# Reading Substitutions in a Nanobody Against an HPt Domain-Containing Protein

The target is an HPt domain-containing protein from Gammaproteobacteria bacterium RIFCSPLOWO2_02_FULL_56_15.

Target sequence: MSNSKIPVTIDIDLEDLIPGFLTNRGKDLGTLRNALECSDFPVMQSIGHSLKGVGGGYGFDRMSEIGAAIENAARIKNVEQLKELIENYSDYLTRVEVRFE

Starting nanobody sequence: QVQLVESGGGLVQAGDSLTLSCAASGRTLSRFTRGWFRQHPGKEREFVASISSSGSSTYYADSVKGRFTISRDDVKNMVYLQMNSLKPEDTAVYYCAAILAPIGITNADDYDYWGQGTQVTVSS

Predicted starting complex, target first:
Amino acid sequence: MSNSKIPVTIDIDLEDLIPGFLTNRGKDLGTLRNALECSDFPVMQSIGHSLKGVGGGYGFDRMSEIGAAIENAARIKNVEQLKELIENYSDYLTRVEVRFE
Amino acid sequence: QVQLVESGGGLVQAGDSLTLSCAASGRTLSRFTRGWFRQHPGKEREFVASISSSGSSTYYADSVKGRFTISRDDVKNMVYLQMNSLKPEDTAVYYCAAILAPIGITNADDYDYWGQGTQVTVSS
């Protein structure tokens, strides 16, 4: 089934921040789904911008790419693309496996 | 454990200048973007300014552009906010914060470390 994990190696110095970080990213998913249902493109654009930045900052490169795509799709109000991207983000969050070094 | 402590707040007159300082301890925050937020009575915290980890880039809220300047000194583990031409609407509790991300993130909920806040009151 969906067994494959997406390994993400994070600097051990950041270990204490990761649980809170991932919790907030899960809240972002819920907000994105609600915003999509409500056609709230500004909210989706704002969250996409944040995911791009914080994903890149922590080393979650795939998250950063998804965030950038959501930001762009929201800017042009591409609903079908947003539906797909939000589900891609959901899948990513269930598959990411954090490792520290 | 990381601690951020703001100082330099107080009561000033409209048109005055004030410098806020943020001392960090517990770890070096040289890799972090450093920022300032403020909270008006009864409102949510709002973004004021941020400065990139290298110090080469700054980002300001429109309401403070041209009046406020953020700077950092990583040797002293300090961040500063120079506030010029203060207005009564600048009255707020000011918080310093840090985030591991590029400059331009303005959502307070994304920031990792926070200070306790320092009050700035600007009388007309």

Every structure and every outcome below is computed, not measured: the effects are a structural model's likely but unverified predictions. Residues are numbered sequentially along each chain.

## 1. Variant L100D, D112E

With L100D and D112E, the binder is predicted to bind the target much less tightly, so neither substitution is carried forward. Both positions lie in CDR3. In the starting design, the binder's Leu100 packs against the target's Leu14, Gly57 and Tyr58, while its Asp112 packs on Leu17 and hydrogen-bonds to Tyr58. The model cannot place the new side chains reliably. A plausible reason for the loss is that Asp100 brings a negative charge to a greasy patch, though the variant does not separate the two changes.

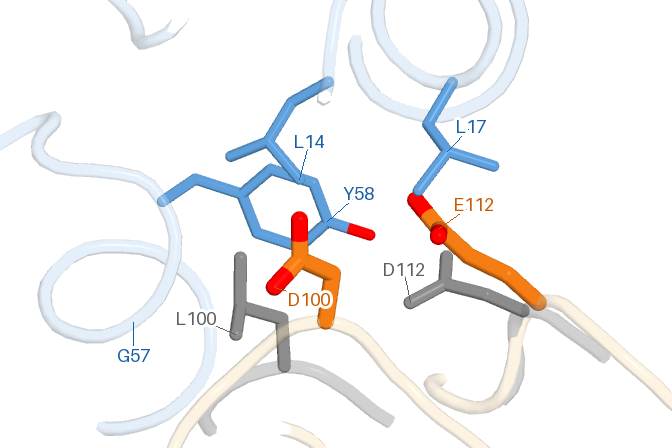
Close-up of L100D and D112E laid onto the earlier design's pose, with the old side chains gray, the new ones orange and the target's Leu14, Leu17, Gly57 and Tyr58 blue. The close-ups each come from a single predicted structure, whose polar contacts are dashed; the text goes by what most predictions agree on, which may be fewer bonds.

## 2. Variant R27T

By the model's reckoning, the R27T variant is a weaker binder than the best design so far, which stays unchanged. Residue 27 sits in CDR1, where the binder's arginine side chain hydrogen-bonds to the backbone of the target's Asp13. Thr27 makes no lasting contact with the target. Threonine is shorter than arginine and carries no charge, so it probably cannot replace that reach toward an acidic part of the target. Because this is a single substitution, the predicted loss belongs to it alone.

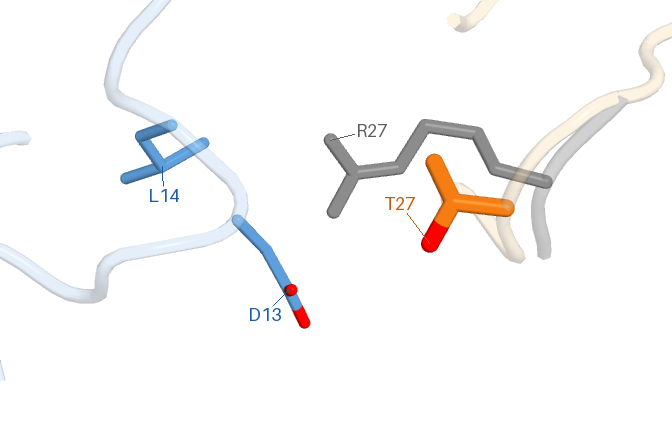
Close-up of R27T, with the target's Asp13 and Leu14.

## 3. Variant R31I, L100F

Variant R31I, L100F is predicted to show a loss in affinity, and the best design so far is kept. The binder's Arg31, in CDR1, forms a salt bridge with the target's Asp11; its Leu100, in CDR3, packs on Leu14, Gly57 and Tyr58. Neither replacement has a position the model trusts. Isoleucine has no charge to offer Asp11, which may explain part of the loss. Phe100 is still hydrophobic, but its own effect cannot be read from this pair.

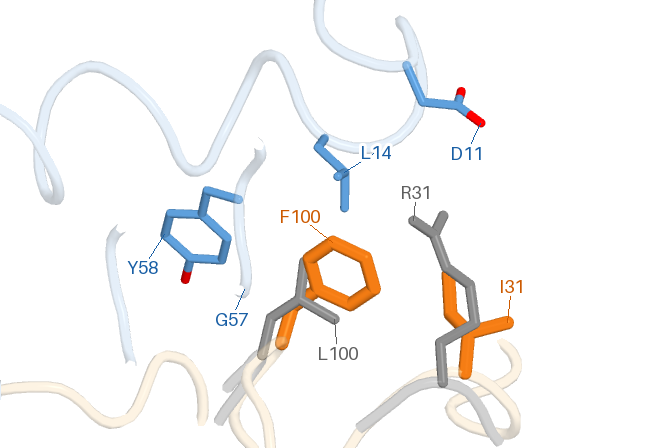
Close-up of R31I and L100F, with the target's Asp11, Leu14, Gly57 and Tyr58.

## 4. Variant R31F

Carrying R31F, the binder is predicted to bind far worse than the best design so far, so Arg31 stays. This variant tests the CDR1 position by itself. The arginine's salt bridge with the target's Asp11 is a pairing of opposite charges, and phenylalanine cannot form it. The model gives Phe31 no dependable placement, so any new contacts remain unknown. The likeliest reading is that an aromatic ring does not make up for the missing positive charge.

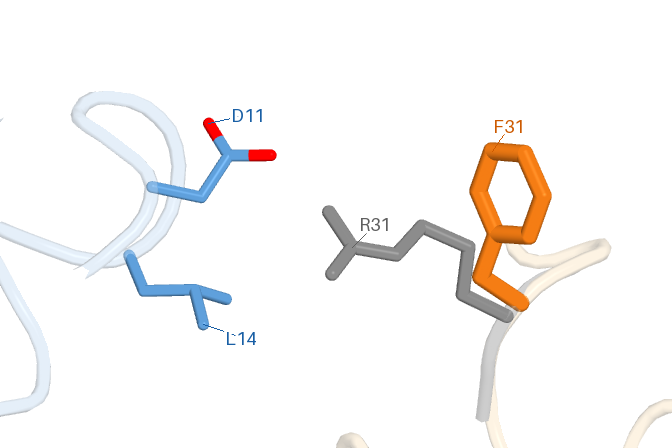
Close-up of R31F laid onto the earlier design's pose, with the target's Asp11 and Leu14.

## 5. Variant D109E

With D109E, the binder is predicted to bind the target about as tightly as before, and the substitution is not carried forward. Asp109, in CDR3, only grazes the target's Asn24. In the variant, the backbone of Glu109 hydrogen-bonds to Asn24, and the binder's Arg27 gains a salt bridge with the target's Asp16. These additions bring no clear predicted benefit, and the contacts do not show why. The exchange itself is mild: both side chains are acidic, and glutamate is slightly longer.

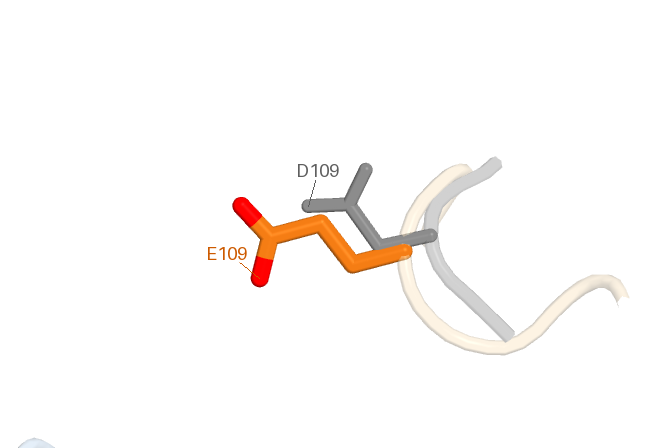
Close-up of D109E, where no target residue is close enough to be drawn.

## 6. Variant L100D, Y113S

By the model's reckoning, the L100D, Y113S variant is a much weaker binder than the best design so far, and neither substitution is kept. Both are in CDR3. The binder's Leu100 covers the target's Leu14, Gly57 and Tyr58, and its Tyr113 packs on Leu17. The new side chains are not placed with confidence. Together the substitutions swap two sizeable contact-making side chains for small polar or charged ones, which probably suits this hydrophobic surface poorly. How much each contributes is unresolved.

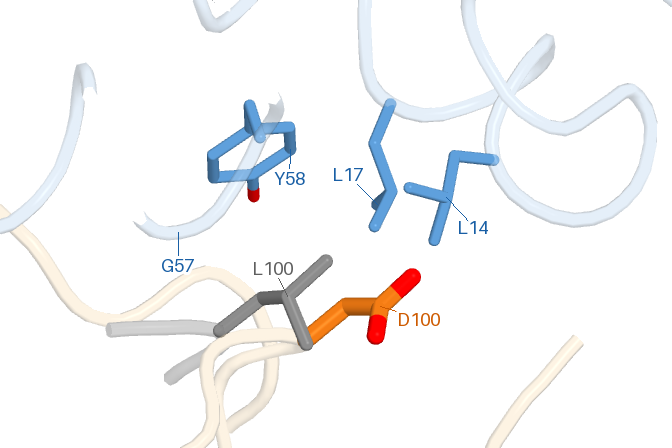
Close-up of L100D laid onto the earlier design's pose, with the target's Leu14, Leu17, Gly57 and Tyr58.

## 7. Variant R31H, D110W

Variant R31H, D110W is predicted to show about no change in affinity, and the best design so far remains in place. In CDR1, His31 has no lasting contact where Arg31 paired with the target's Asp11. In CDR3, Asp110 had a salt bridge with the target's Arg25, a hydrogen bond to Ser50 and packing on Val54, but also sat near the like-charged Asp28. Trp110 instead packs on Arg25, Asp28, Ser50, Leu51 and Val54. Its broad aromatic surface may offset the lost charge pairs.

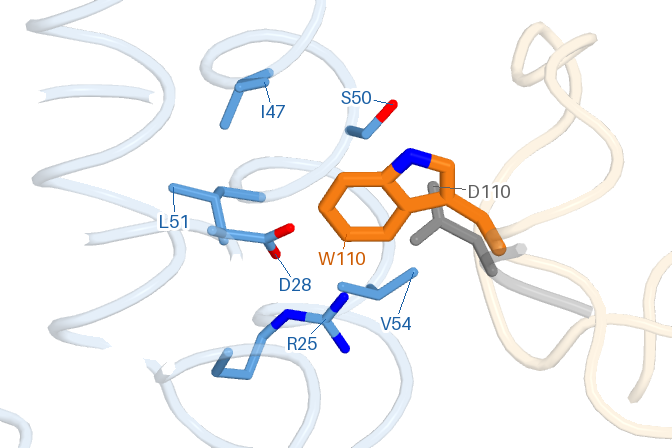
Close-up of D110W, with the target's Arg25, Asp28, Ile47, Ser50, Leu51 and Val54.

## 8. Variant R31V, D110K

Carrying R31V and D110K, the binder is predicted to bind far worse than the best design so far, so both original residues stay. The variant removes the CDR1 arginine that pairs with the target's Asp11 and reverses the charge at CDR3 position 110, where aspartate pairs with the target's Arg25. Neither new side chain is modelled with confidence. Lysine and Arg25 are both positive, so repulsion is a reasonable suspicion, but the loss of Arg31 may matter as much.

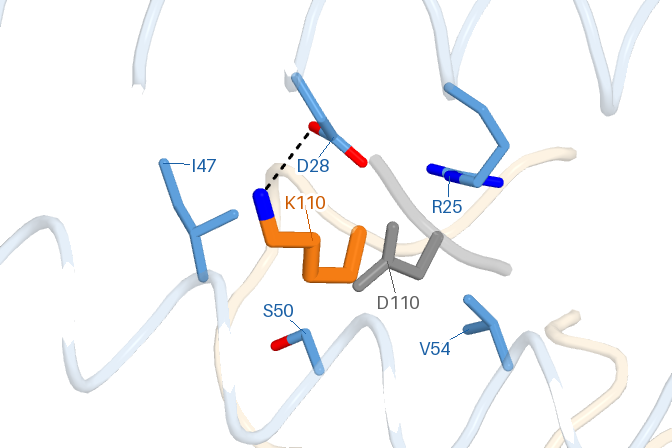
Close-up of D110K, with the target's Arg25, Asp28, Ile47, Ser50 and Val54.

## 9. Variant A101S, P102V

With A101S and P102V, the binder is predicted to bind the target more tightly, and both substitutions are carried forward. These CDR3 neighbors face the target's glycine-rich stretch. Ala101 packed on Val54 and Pro102 on Gly53. Now the side chain of Ser101 hydrogen-bonds to Gly53's backbone while still packing on Val54, and Val102 shares a backbone-to-backbone hydrogen bond with Gly53 and also packs on Gly56. Elsewhere, the binder's Arg27 gains a salt bridge with Asp16, and its Ile103 packs on His49 and Lys52. The added hydrogen bonds may help, but the pair shares the credit.

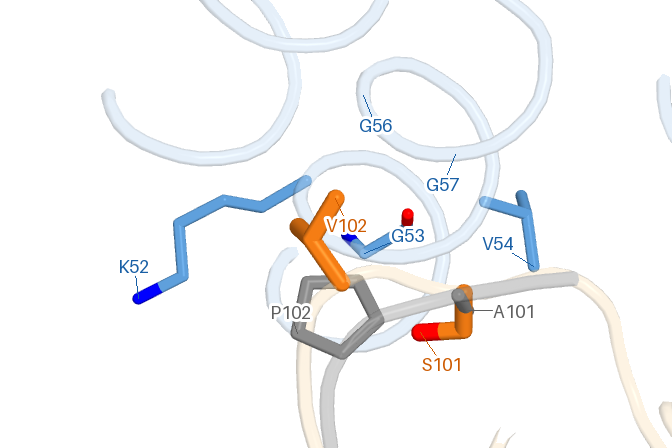
Close-up of A101S and P102V, with the target's Lys52, Gly53, Val54, Gly56 and Gly57.

## 10. Variant F32Y, L100I

By the model's reckoning, the F32Y, L100I variant is a far weaker binder than the best design so far, which is retained. In CDR1, Phe32 packs on the target's Leu17, whereas Tyr32 hardly meets it. In CDR3, Ile100 keeps the same partners as Leu100: Leu14, Gly57 and Tyr58. The listed contacts therefore do not account for so large a predicted drop. Isoleucine's different branching may fit less well, but that is a guess, and the two substitutions are not separated.

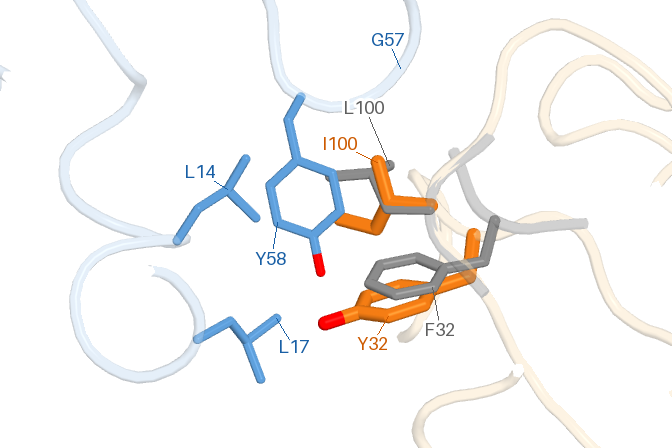
Close-up of F32Y and L100I, with the target's Leu14, Leu17, Gly57 and Tyr58.

## 11. Variant D110P

Variant D110P is predicted to show a loss in affinity, and Asp110 stays in the best design so far. In CDR3, this aspartate has a salt bridge with the target's Arg25 and a hydrogen bond to Ser50, despite the nearby negative Asp28. Pro110 only packs on Ser50. New contacts appear elsewhere: the binder's Arg27 packs on Leu17, Asn107 hydrogen-bonds to Ser46, and Asp112 hydrogen-bonds to Asn24. They apparently do not compensate for losing the acidic side chain, the only one changed here.

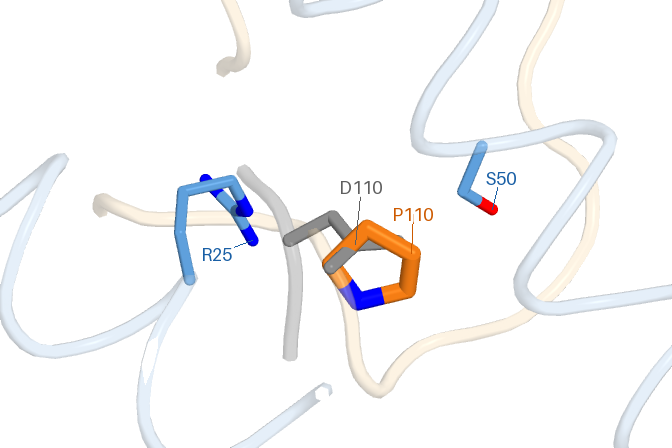
Close-up of D110P, with the target's Arg25 and Ser50.

## 12. Variant L100Y, Y113P

Carrying L100Y and Y113P, the binder is predicted to bind far worse than the best design so far, and neither substitution is carried forward. Both lie in CDR3. Leu100 packs on the target's Leu14, Gly57 and Tyr58; Tyr113 packs on Leu17. The model is unsure where both replacements sit. Tyrosine is bulkier than leucine and has a polar hydroxyl, so it may fit the leucine's site badly. Losing the aromatic ring at 113 could contribute too.

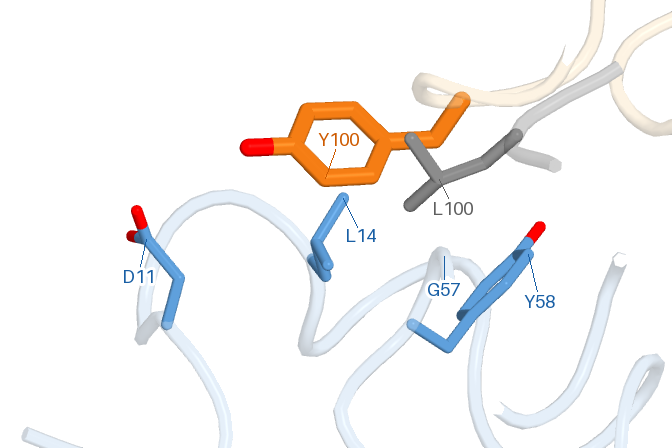
Close-up of L100Y, with the target's Asp11, Leu14, Gly57 and Tyr58.

## 13. Variant I99V

With I99V, the binder is predicted to bind the target more tightly, and Val99 is carried forward. Residue 99 is in CDR3, where isoleucine packs on the target's Val54. Valine, one carbon smaller, just grazes Val54. The binder's Phe32 also stops packing on the target's Leu17. The contacts thus point the other way from the outcome and do not explain it. What can be said is that a slightly smaller hydrophobic side chain is tolerated here and, in this single-substitution test, favored.

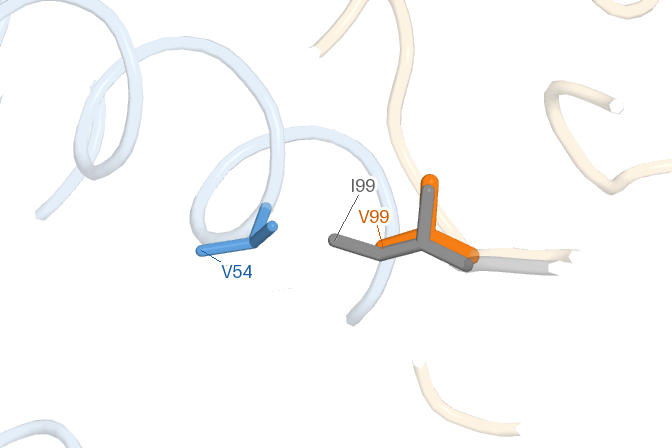
Close-up of I99V, with the target's Val54.

## 14. Variant A108P, D110E

By the model's reckoning, the A108P, D110E variant is a stronger binder than the best design so far, and both substitutions are carried forward. Both are in CDR3. Residue 108 has no lasting contact with the target as either alanine or proline. Glu110 keeps the salt bridge with the target's Arg25, stays close to the like-charged Asp28, and packs on Ser50 where Asp110 hydrogen-bonded to it. Retaining the negative charge probably suits Arg25, but the contacts do not show which substitution brings the gain.

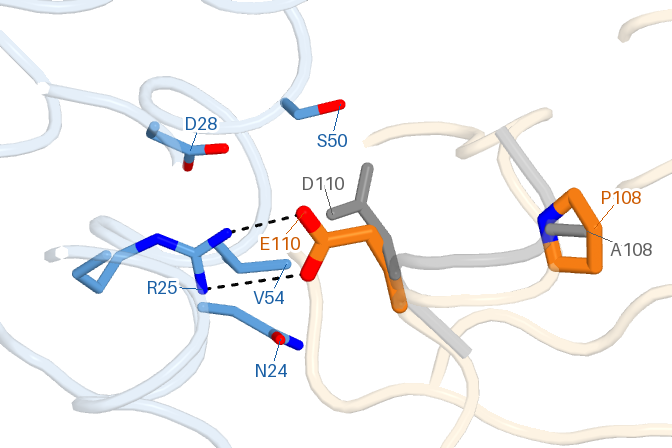
Close-up of A108P and D110E, with the target's Asn24, Arg25, Asp28, Ser50 and Val54.

## 15. Variant L100S, S101R

Variant L100S, S101R is predicted to show a large loss in affinity, and the best design so far is kept. In CDR3, Leu100 packs on the target's Leu14, Gly57 and Tyr58, while the side chain of Ser101 hydrogen-bonds to Gly53's backbone and packs on Gly53 and Val54. The new residues have no trustworthy modelled positions. Serine offers much less hydrophobic surface than leucine, a likely handicap, though the large, charged Arg101 may also be at fault.

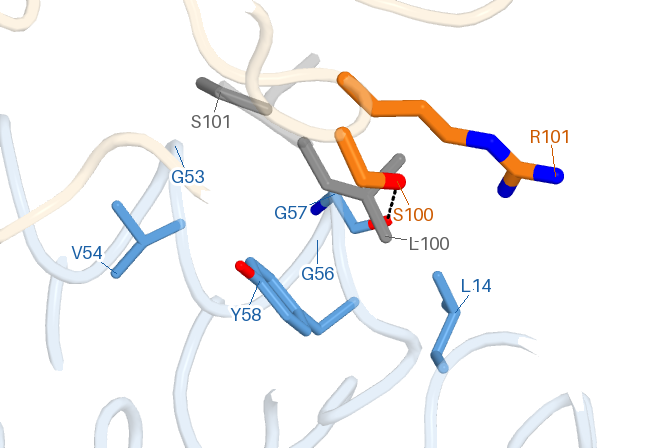
Close-up of L100S and S101R, with the target's Leu14, Gly53, Val54, Gly56, Gly57 and Tyr58.

## 16. Variant V102P, I105H

Carrying V102P and I105H, the binder is predicted to bind better than the best design so far, and both substitutions are carried forward. In CDR3, Pro102 gives up valine's backbone hydrogen bond with the target's Gly53 and sits only lightly against the glycines. His105 packs on His49, where Ile105 had just brushed Ser50, Gly53 and Val54. Elsewhere, the binder's Gln1 hydrogen-bonds to Asp16's backbone, Arg27 packs on Leu17, and Glu110 exchanges its Arg25 salt bridge for a hydrogen bond to Ser46. Ser101 no longer packs on Val54. Aromatic contact between the histidines may help, but the substitutions are not separated.

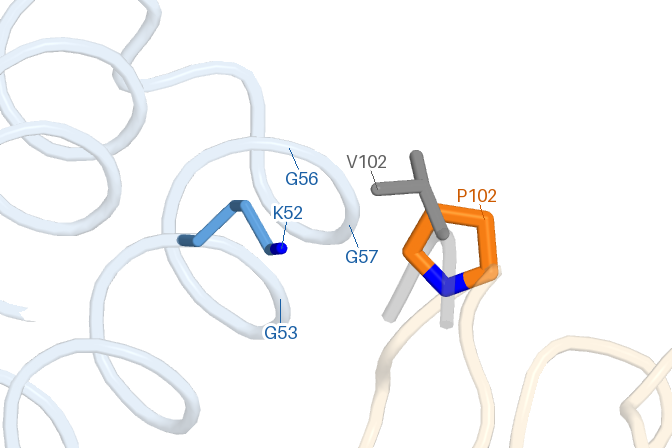
Close-up of V102P, with the target's Lys52, Gly53, Gly56 and Gly57.

## The overall best design

The last variant is the overall best, with a large predicted gain over the start. It carries I99V, A101S, I105H, A108P and D110E; residue 102 is proline again, as at the outset.

Final nanobody sequence: QVQLVESGGGLVQAGDSLTLSCAASGRTLSRFTRGWFRQHPGKEREFVASISSSGSSTYYADSVKGRFTISRDDVKNMVYLQMNSLKPEDTAVYYCAAVLSPIGHTNPDEYDYWGQGTQVTVSS

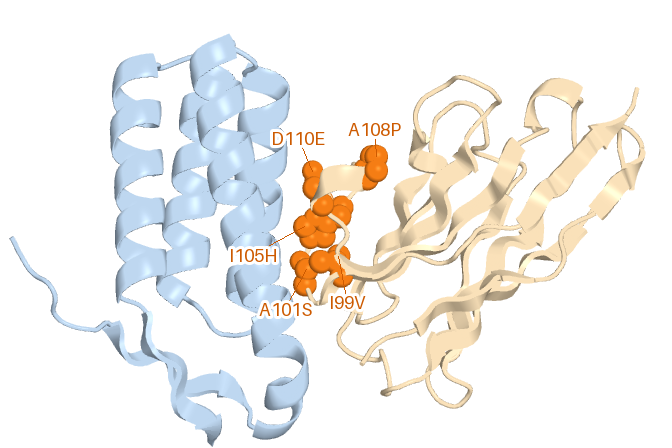
The whole final complex, with the target pale blue, the binder pale orange and the side chains that differ from the start shown as orange spheres.

## What this target wants from a binder

The predictions favor positive charge in CDR1 facing the target's acidic Asp11, Asp13 and Asp16. Arg27 and Arg31 fill this role, and replacing either alone is predicted to weaken binding. Only R31H, paired with D110W, holds level.

At position 100, they favor leucine against the target's Leu14, Gly57 and Tyr58. Aspartate, serine, tyrosine, phenylalanine and isoleucine all accompany predicted losses, though always alongside another substitution. Tyr113 also looks worth keeping, with the same reservation. Phe32 is less certain, since its packing disappears in a variant predicted to improve.

Near the target's Gly53, a small polar serine at 101 looks suitable, while valine and proline at 102 each appear in improved pairs. Valine is favored at 99, for reasons the contacts leave open. Histidine at 105 is promising against His49, but untested alone.

At position 110, an acidic residue is the safest choice. Proline is predicted to weaken binding, and lysine accompanies a large loss; tryptophan holds level in its pair. In the final model, Asp112 takes over the salt bridge with Arg25, while Glu110 contacts Ser46, His49 and Ser50.

In short, the predictions advise against removing the CDR1 arginines, putting polar or charged groups in place of Leu100, or placing a positive charge near Arg25.